# Shaping a minibinder against an XkdN-like protein

The target, an XkdN-like protein from Bacillota (possibly just one domain of it): MVNKENTNVTGLESSTNFEQDEKSLVKALLEAADYKTGNEDSIKKIFVKKQSGETLFSFRIRGLSQSEIQAAAKKATKQIPNPAGPKYPKISGERSTTEYHNNLIYTATVDEDKQRIWGNNDIKQKFNIFDEADCVDILINAGTKSKIVEEVLKLSGFDGEDVVDEEDYIKN

The starting design, a 79-residue minibinder: MSLHSKIGKAILKLIKEGKEEVTLEDAKNAFREAGIEFDEEELREQFEDALDSVYEFMKNGDPEGRLLYYLYKRRKEQQ

Modelled complex:
């Protein structure tokens, strides 16, 4: 009689272990979602400097999601008529590198710093700015913008691991 | 500079020159007179957003700009 209960407990333990494994999977999936959100919220401070080395201003950037990067690219890309005719959807034309970089930096800038710098009313009034991403181009030269874009992409998951083979090749 | 911003600059110039209501055709003519290349469909698609942006810009500028913004919003509400 006693061994029947032990056998049933053993069977119940197996069922309990399966339920624990399923709950552990759900917990892991929820942690993955939280990690992805936290990675997008990773913050780095950028210093824009004079040739003398003096800091002109600074701002904070975060990592971007894939959809945010695609939106920045799309905004910088003209839509042109489909060569197959007007009943077909428009197709993508040339992407402006300047606008794409401005959009990436703007989107990656934390909201407080967007308002303080890119949304600064005195700057917008002085330069007649109607799209705050254009302030990026006014305040930061092209070489510095390219470096900041590299940092944005690193924070967004395009770190040196994907480029490691390329860097090793170049060094070699 | 984005097309949105180029349209906005043209609109602002026309308003400062005394134009009470800037239309899409006014913006097209301003581009032609300035020698700015544009796609008419693309300009048409962005014109209303650029117009709104200019009036928001004016609201945040000076008291005359705030008055013009108020009048613009009234006209839109009456449509």
């Amino acid at each position: 009689m006693v061994n029947k209960e032990n056998t049933n407990v053993t069977g119940l333990e197996s069922s309990t272990n399966f339920e624990q494994d399923e709950k552990s999977l759900v917990k892991a999936l929820l942690e993955a979602a939280d990690y992805k959100t936290g990675n997008e919220d990773s913050i780095k401070k950028i210093f824009v400097k004079k040739q003398s080395g003096e800091t002109l201003f600074s701002f904070r950037i975060r990592g971007l999601s894939q959809s945010e990067i695609q939106a920045a690219a799309k905004k910088a890309t003209k839509q042109i008529p489909n060569p197959a005719g007007p009943k077909y959807p428009k197709i993508s034309g040339e992407r402006s590198t300047t606008e794409y970089h401005n959009n990436l930096i703007y989107t990656a800038t934390v909201d407080e710093d967007k308002q303080r710098i890119w949304g600064n009313n005195d700057i917008k009034q002085k330069f007649n700015i109607f799209d705050e991403a254009d302030c990026v181009d006014i305040l930061i030269n092209a070489g510095t913008k390219s470096k900041i874009v590299e940092e944005v992409l690193k924070l967004s998951g395009f770190d040196g691991e994907d480029v490691v083979d390329e860097e090793d090749y170049i060094k070699n | 500079m984005s097309l949105h911003s180029k349209i906005g600059k043209a609109i602002l110039k026309l308003i400062k020159e005394g134009k009470e209501e800037v239309t899409l055709e006014d913006a097209k003519n301003a581009f032609r007179e300035a020698g700015i290349e544009f796609d008419e469909e693309e300009l048409r698609e962005q014109f209303e957003d650029a117009l709104d942006s200019v009036y928001e810009f004016m609201k945040n500028g000076d008291p005359e700009g705030r008055l013009l913004y108020y009048l613009y919003k009234r006209r839109k509400e009456q449509q």

The site centers on a target loop running from N128 to D131, with F130 in its middle. Helical target residues N121, Q125, F127 and D134 flank it, and K90 lies on a separate loop. In the starting design, the binder meets F130 with H4, K9 and L12 from helix 1 and with S53, V54 and F57 from helix 3. The binder's S2 and S5 hydrogen-bond to the target's D134, and its E41 forms a salt bridge with K90.

Nothing here has been tested at the bench, so all structures and effects on binding are computed predictions. Each candidate is built on the working design, meaning the best one so far, and compared with it.

## The F130 patch and the binder's N-terminus

The first candidate is H4V, and its predicted binding trails far behind that of the working design. H4, in helix 1, rests against the target's F130 and D131. With valine there, the model cannot place the binder reliably, so there are no new contacts to read. Histidine offers a flat ring and polar nitrogens, plausibly a good match for a spot where an aromatic group adjoins an acidic one. Valine has neither.

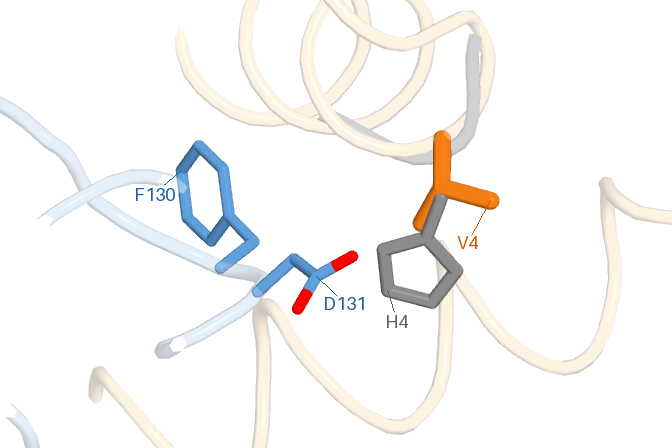
H4V laid onto the earlier design's pose near the target's F130 and D131, with the old side chain gray, the new one orange and target residues blue. Here and below, any dashes link polar atoms that lie close in one sampled model; the text goes by what most predictions agree on, which may be fewer bonds.

Once S53F is made, the binder is expected to grip the target far more loosely. S53, in helix 3, lies against the target's F130, and the variant has no dependable docked structure. Adding a ring beside a ring can be attractive, but serine is already in contact here, so phenylalanine probably takes up space that F130 needs.

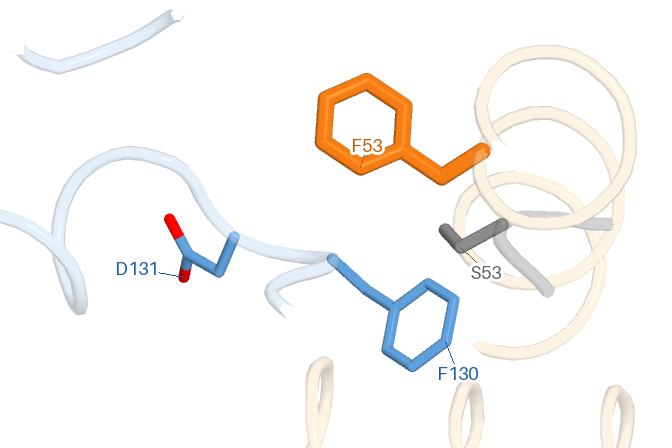
S53F shown with the target's F130 and D131.

Per the model, S2A/G61D probably impairs recognition of the target severely. S2, in the N-terminal loop, hydrogen-bonds to the target's D134, while G61 in helix 3 only grazes Q125. With both changed, the binding mode becomes uncertain. Alanine lacks serine's hydroxyl, and aspartate adds bulk and charge where there was no side chain. Either or both could be responsible.

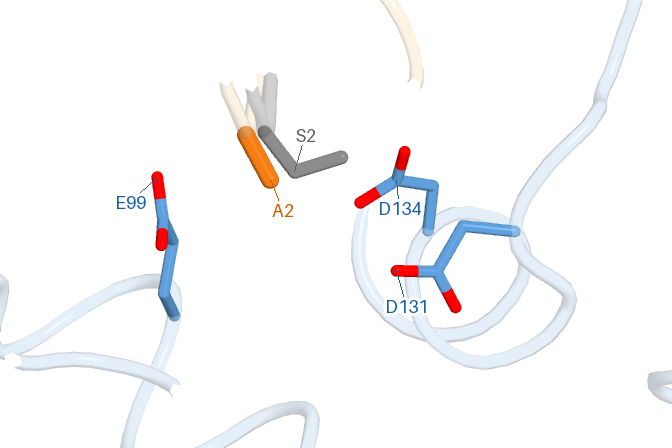
S2A laid onto the earlier design's pose, with the target's E99, D131 and D134.

The V54I change compromises predicted affinity for the target. Valine and isoleucine both contact the target's F130 from helix 3, so the contacts alone do not explain the loss. One possibility is that the fit is already snug and an extra carbon disturbs it.

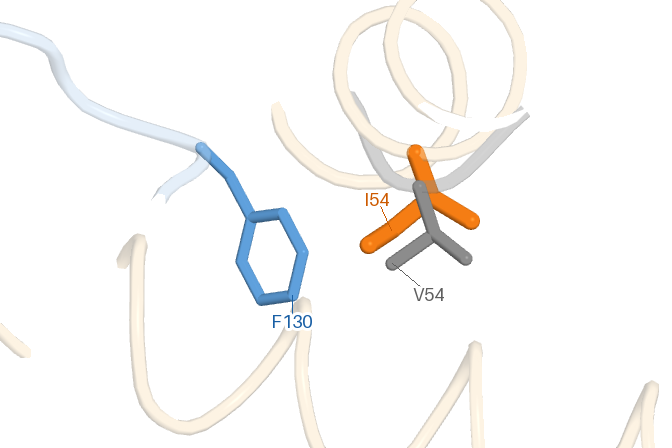
V54I beside the target's F130.

For H4L, the computed effect on binding is strongly unfavorable. The histidine's contacts with the target's F130 and D131 again give way to an unreliable placement. Leucine is longer than valine and generally better suited to a helix, so the shared problem seems to be the loss of histidine's ring or polarity. The starting design remains the working design.

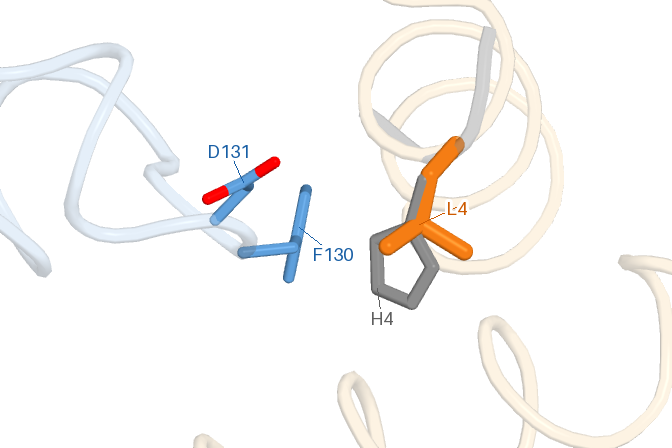
H4L laid onto the earlier design's pose, next to the target's F130 and D131.

## Helix 1 and the edges of the site

The L12F/E42V variant is predicted to show stronger binding than the working design. At position 12 in helix 1, phenylalanine takes over leucine's contact with the target's F130, possibly giving a broader, ring-to-ring fit. Position 42 in helix 3 stays peripheral, with glutamate brushing the target's K78 and valine brushing Q79. The binder's K9 also gains a hydrogen bond to the backbone of N128. The aromatic contact is a tempting explanation, but the two changes are not tested separately. Both go into the working design.

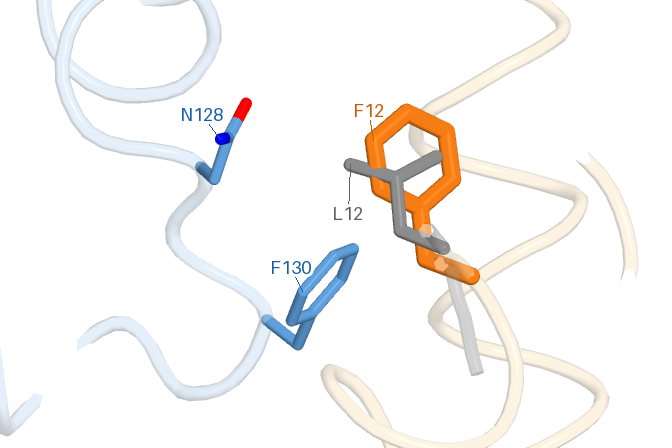
L12F with the target's N128 and F130.

Predicted binding by the G61L variant falls far short of the working design's. Glycine makes only glancing contact with the target's Q125, yet replacing it leaves the model unsure where the binder sits. A lightly contacting glycine is not necessarily a free position. It may allow a close approach, or a backbone shape, that a side chain would prevent.

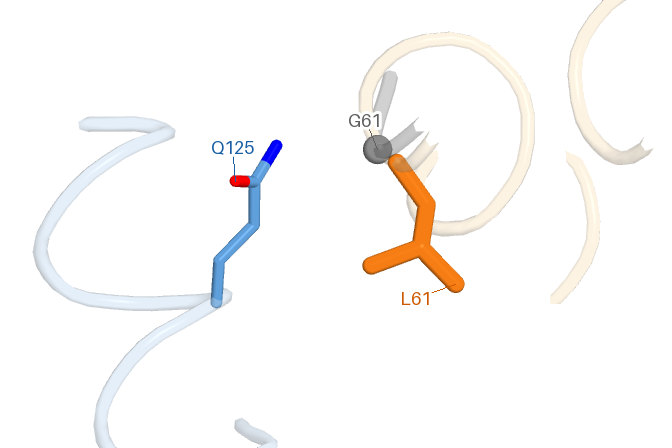
G61L near the target's Q125.

With M1I/D39E in place, the binder should hold the target less tightly, according to the model. Methionine and isoleucine at the N-terminus both just skim the target's E99 and D134. The clearer difference is at loop position 39, where aspartate forms a salt bridge with the target's K90 in the working design. Glutamate touches K90 and P81 but loses the bridge. The longer side chain may put the same charge in a poorer spot, although M1I could also contribute.

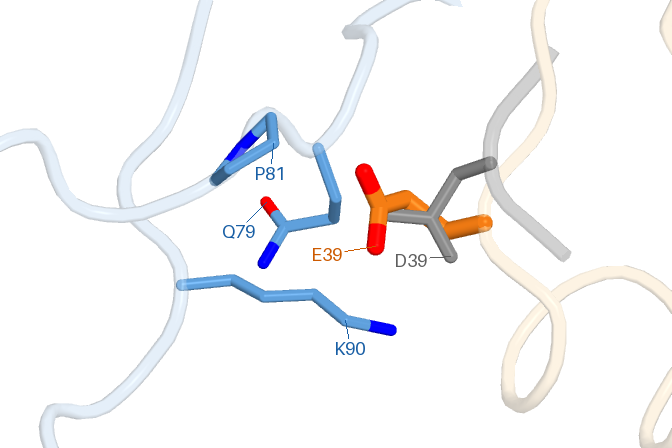
D39E among the target's Q79, P81 and K90.

By the model's estimate, H4I/F12L probably does serious harm to recognition. In the working design, H4 lies against the target's F130 and D131 and also hydrogen-bonds to the F130 backbone, while F12 contacts the same phenylalanine. No trustworthy complex emerges for the variant. Leucine at 12 was compatible with docking in the starting design, whereas valine and leucine at 4 were not. That points to H4I, whose side chain cannot hydrogen-bond, without isolating it.

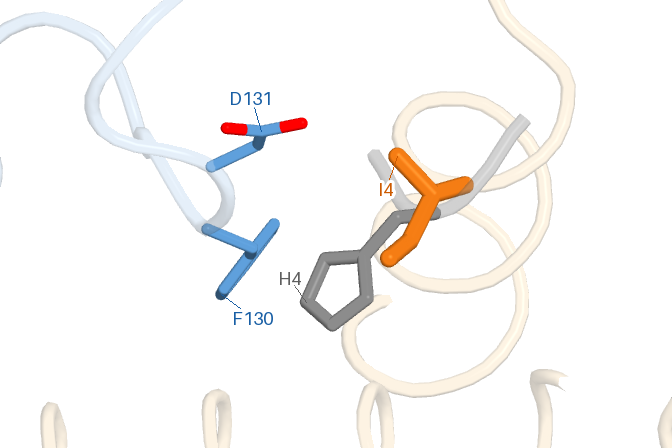
H4I laid onto the earlier design's pose, with the target's F130 and D131.

The V42D change boosts modelled affinity for the target. Both residues make only marginal contact with the target's Q79, so the contacts do not account for the gain. Aspartate may simply suit an exposed edge better than valine, particularly with target lysines such as K78 and K90 in the region. D42 joins F12 in the working design.

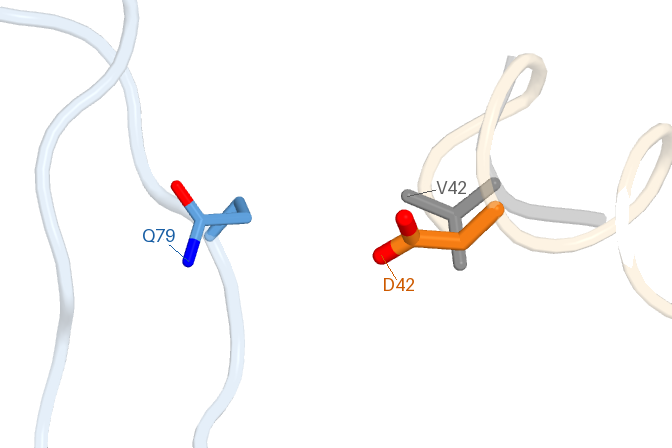
V42D near the target's Q79.

## Along the target's N121 to D134 stretch

For G8I/V54I, the predicted effect on binding is very unfavorable. G8 in helix 1 lightly touches the target's F130, and V54 sits against it. With both enlarged, the model finds no convincing way to dock the binder. V54I alone gave a smaller predicted loss in an earlier background and kept its contact, so G8I likely adds to the damage, perhaps by filling space that F130 occupies.

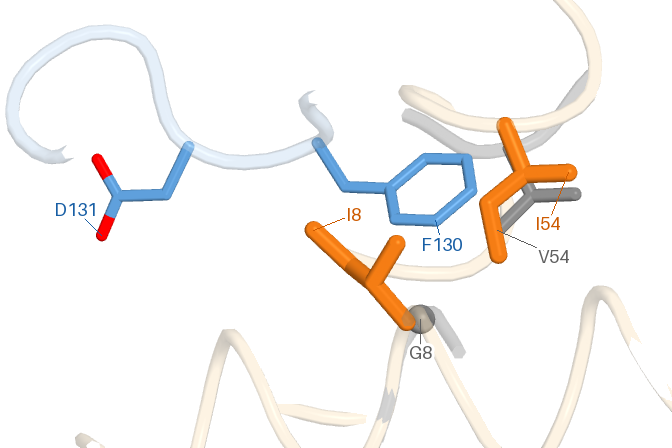
G8I/V54I laid onto the earlier design's pose, with the target's F130 and D131.

The N60Y variant is expected to bind much more weakly than the working design. N60, in helix 3, hydrogen-bonds through its backbone to the target's N121. Tyrosine leans against N121, but that bond is gone. Because tyrosine has the same backbone atoms, the effect is probably indirect, with the large ring shifting the helix relative to the target.

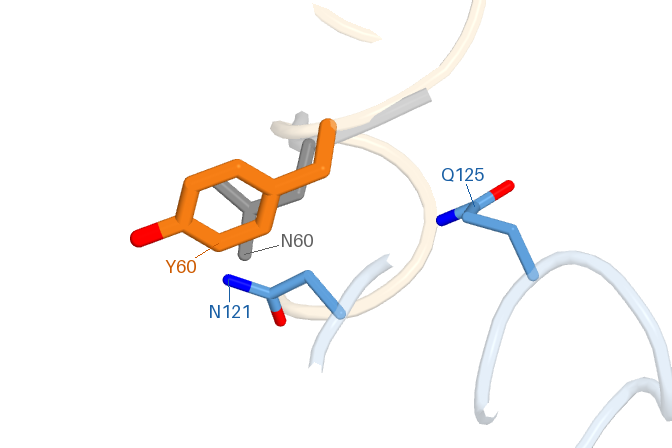
N60Y with the target's N121 and Q125.

Computed binding by F12M/G61N lags far behind that of the working design. F12 contacts the target's F130 and G61 brushes Q125, while the variant's position on the target is unresolved. Methionine gives up a rigid ring, and asparagine adds a side chain at 61. Their shares cannot be separated, but acidic, hydrophobic and neutral polar replacements for G61 have now all accompanied large losses, suggesting that glycine itself matters.

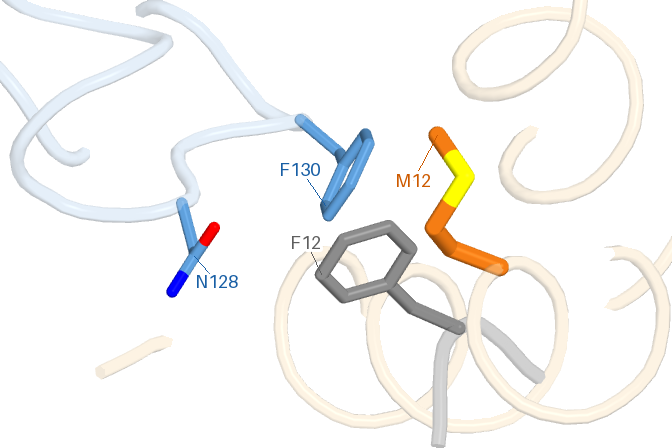
F12M beside the target's N128 and F130.

Once K9R is made, the binder is predicted to grip the target more tightly. In the current working design, K9 in helix 1 rests on the target's F130 but no longer makes the backbone hydrogen bonds seen in earlier models. Arginine keeps the F130 contact and bonds to the backbones of F127 and N128. Its broad guanidinium group can donate to neighboring carbonyls at once, which plausibly anchors the loop better than lysine's amine. Nearby, the binder's S2 regains its hydrogen bond to D134, and S5 gains one to the D131 backbone. R9 is carried forward.

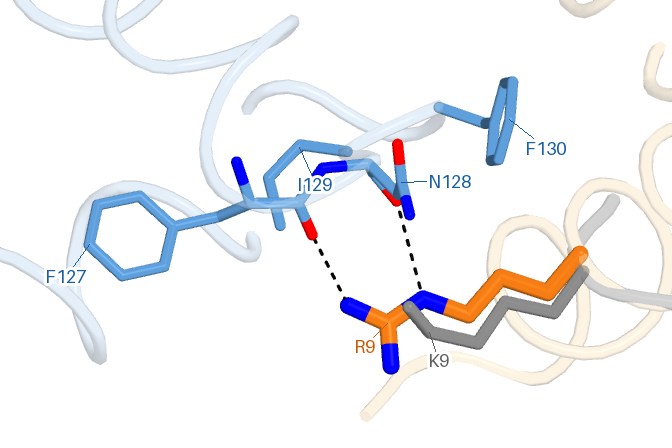
K9R alongside the target's F127, N128, I129 and F130.

Per the model, M1Y/S5Y probably weakens recognition drastically. M1 is only loosely associated with the target's E99 and D134, but S5 in helix 1 hydrogen-bonds to D134 and the D131 backbone. With the two tyrosines, no reliable arrangement is found. Tyrosine retains a hydroxyl but holds it much farther out, so it is unlikely to reproduce serine's bonds. That makes S5Y the likelier cause, though M1Y cannot be cleared.

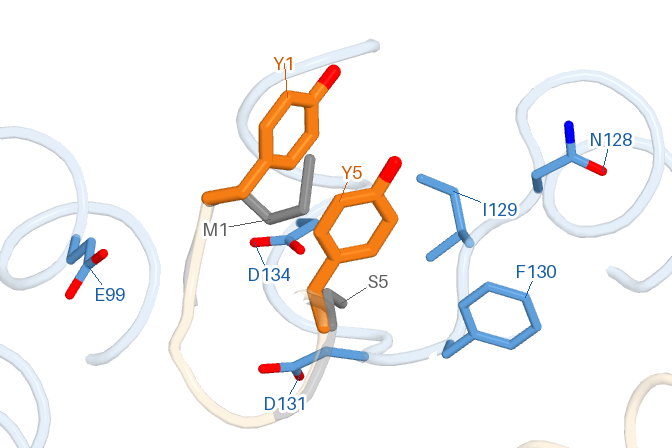
M1Y/S5Y with the target's E99, N128, I129, F130, D131 and D134.

## The interface as a whole

The best design overall carries K9R/L12F/E42D relative to the start: MSLHSKIGRAIFKLIKEGKEEVTLEDAKNAFREAGIEFDEEDLREQFEDALDSVYEFMKNGDPEGRLLYYLYKRRKEQQ

It is predicted to bind far better than the starting design, and its interface is modelled with confidence.

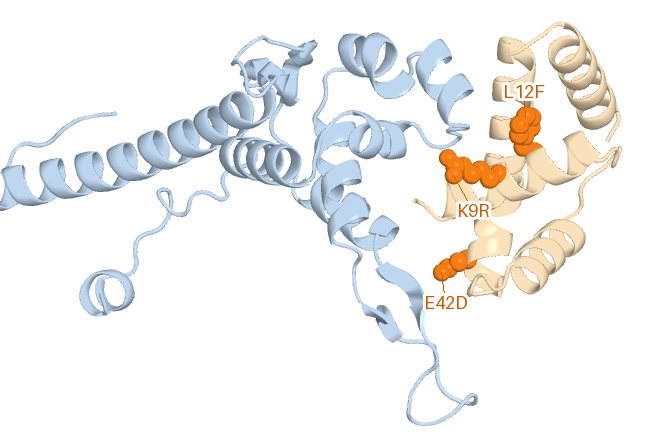
The whole final complex, with the target pale blue, the binder pale orange and the side chains that differ from the start as orange spheres.

The predictions favor a binder that cradles the target's F130 without crowding it. H4, R9, F12, V54 and F57 supply the contacts. Position 4 prefers histidine, with its ring and hydrogen bonding, over the aliphatic residues tried. Arginine at 9 is favored for reaching the target's loop backbone. Phenylalanine at 12 fits well, although it was never tested alone. Valine at 54 and serine at 53 fare better than their larger replacements, and glycine at 8 probably does too.

Around that center, the models favor compact polar side chains. Serines at 2 and 5 engage the target's D131 and D134, aspartate at 39 pairs with K90, and aspartate beats valine at peripheral position 42. On helix 3, F57 and N60 hydrogen-bond through their backbones to Q125 and N121, and the adjacent G61 is best left as glycine. The predictions argue against adding bulk at these close approaches, or trading a well-placed hydrogen bond for hydrophobic surface.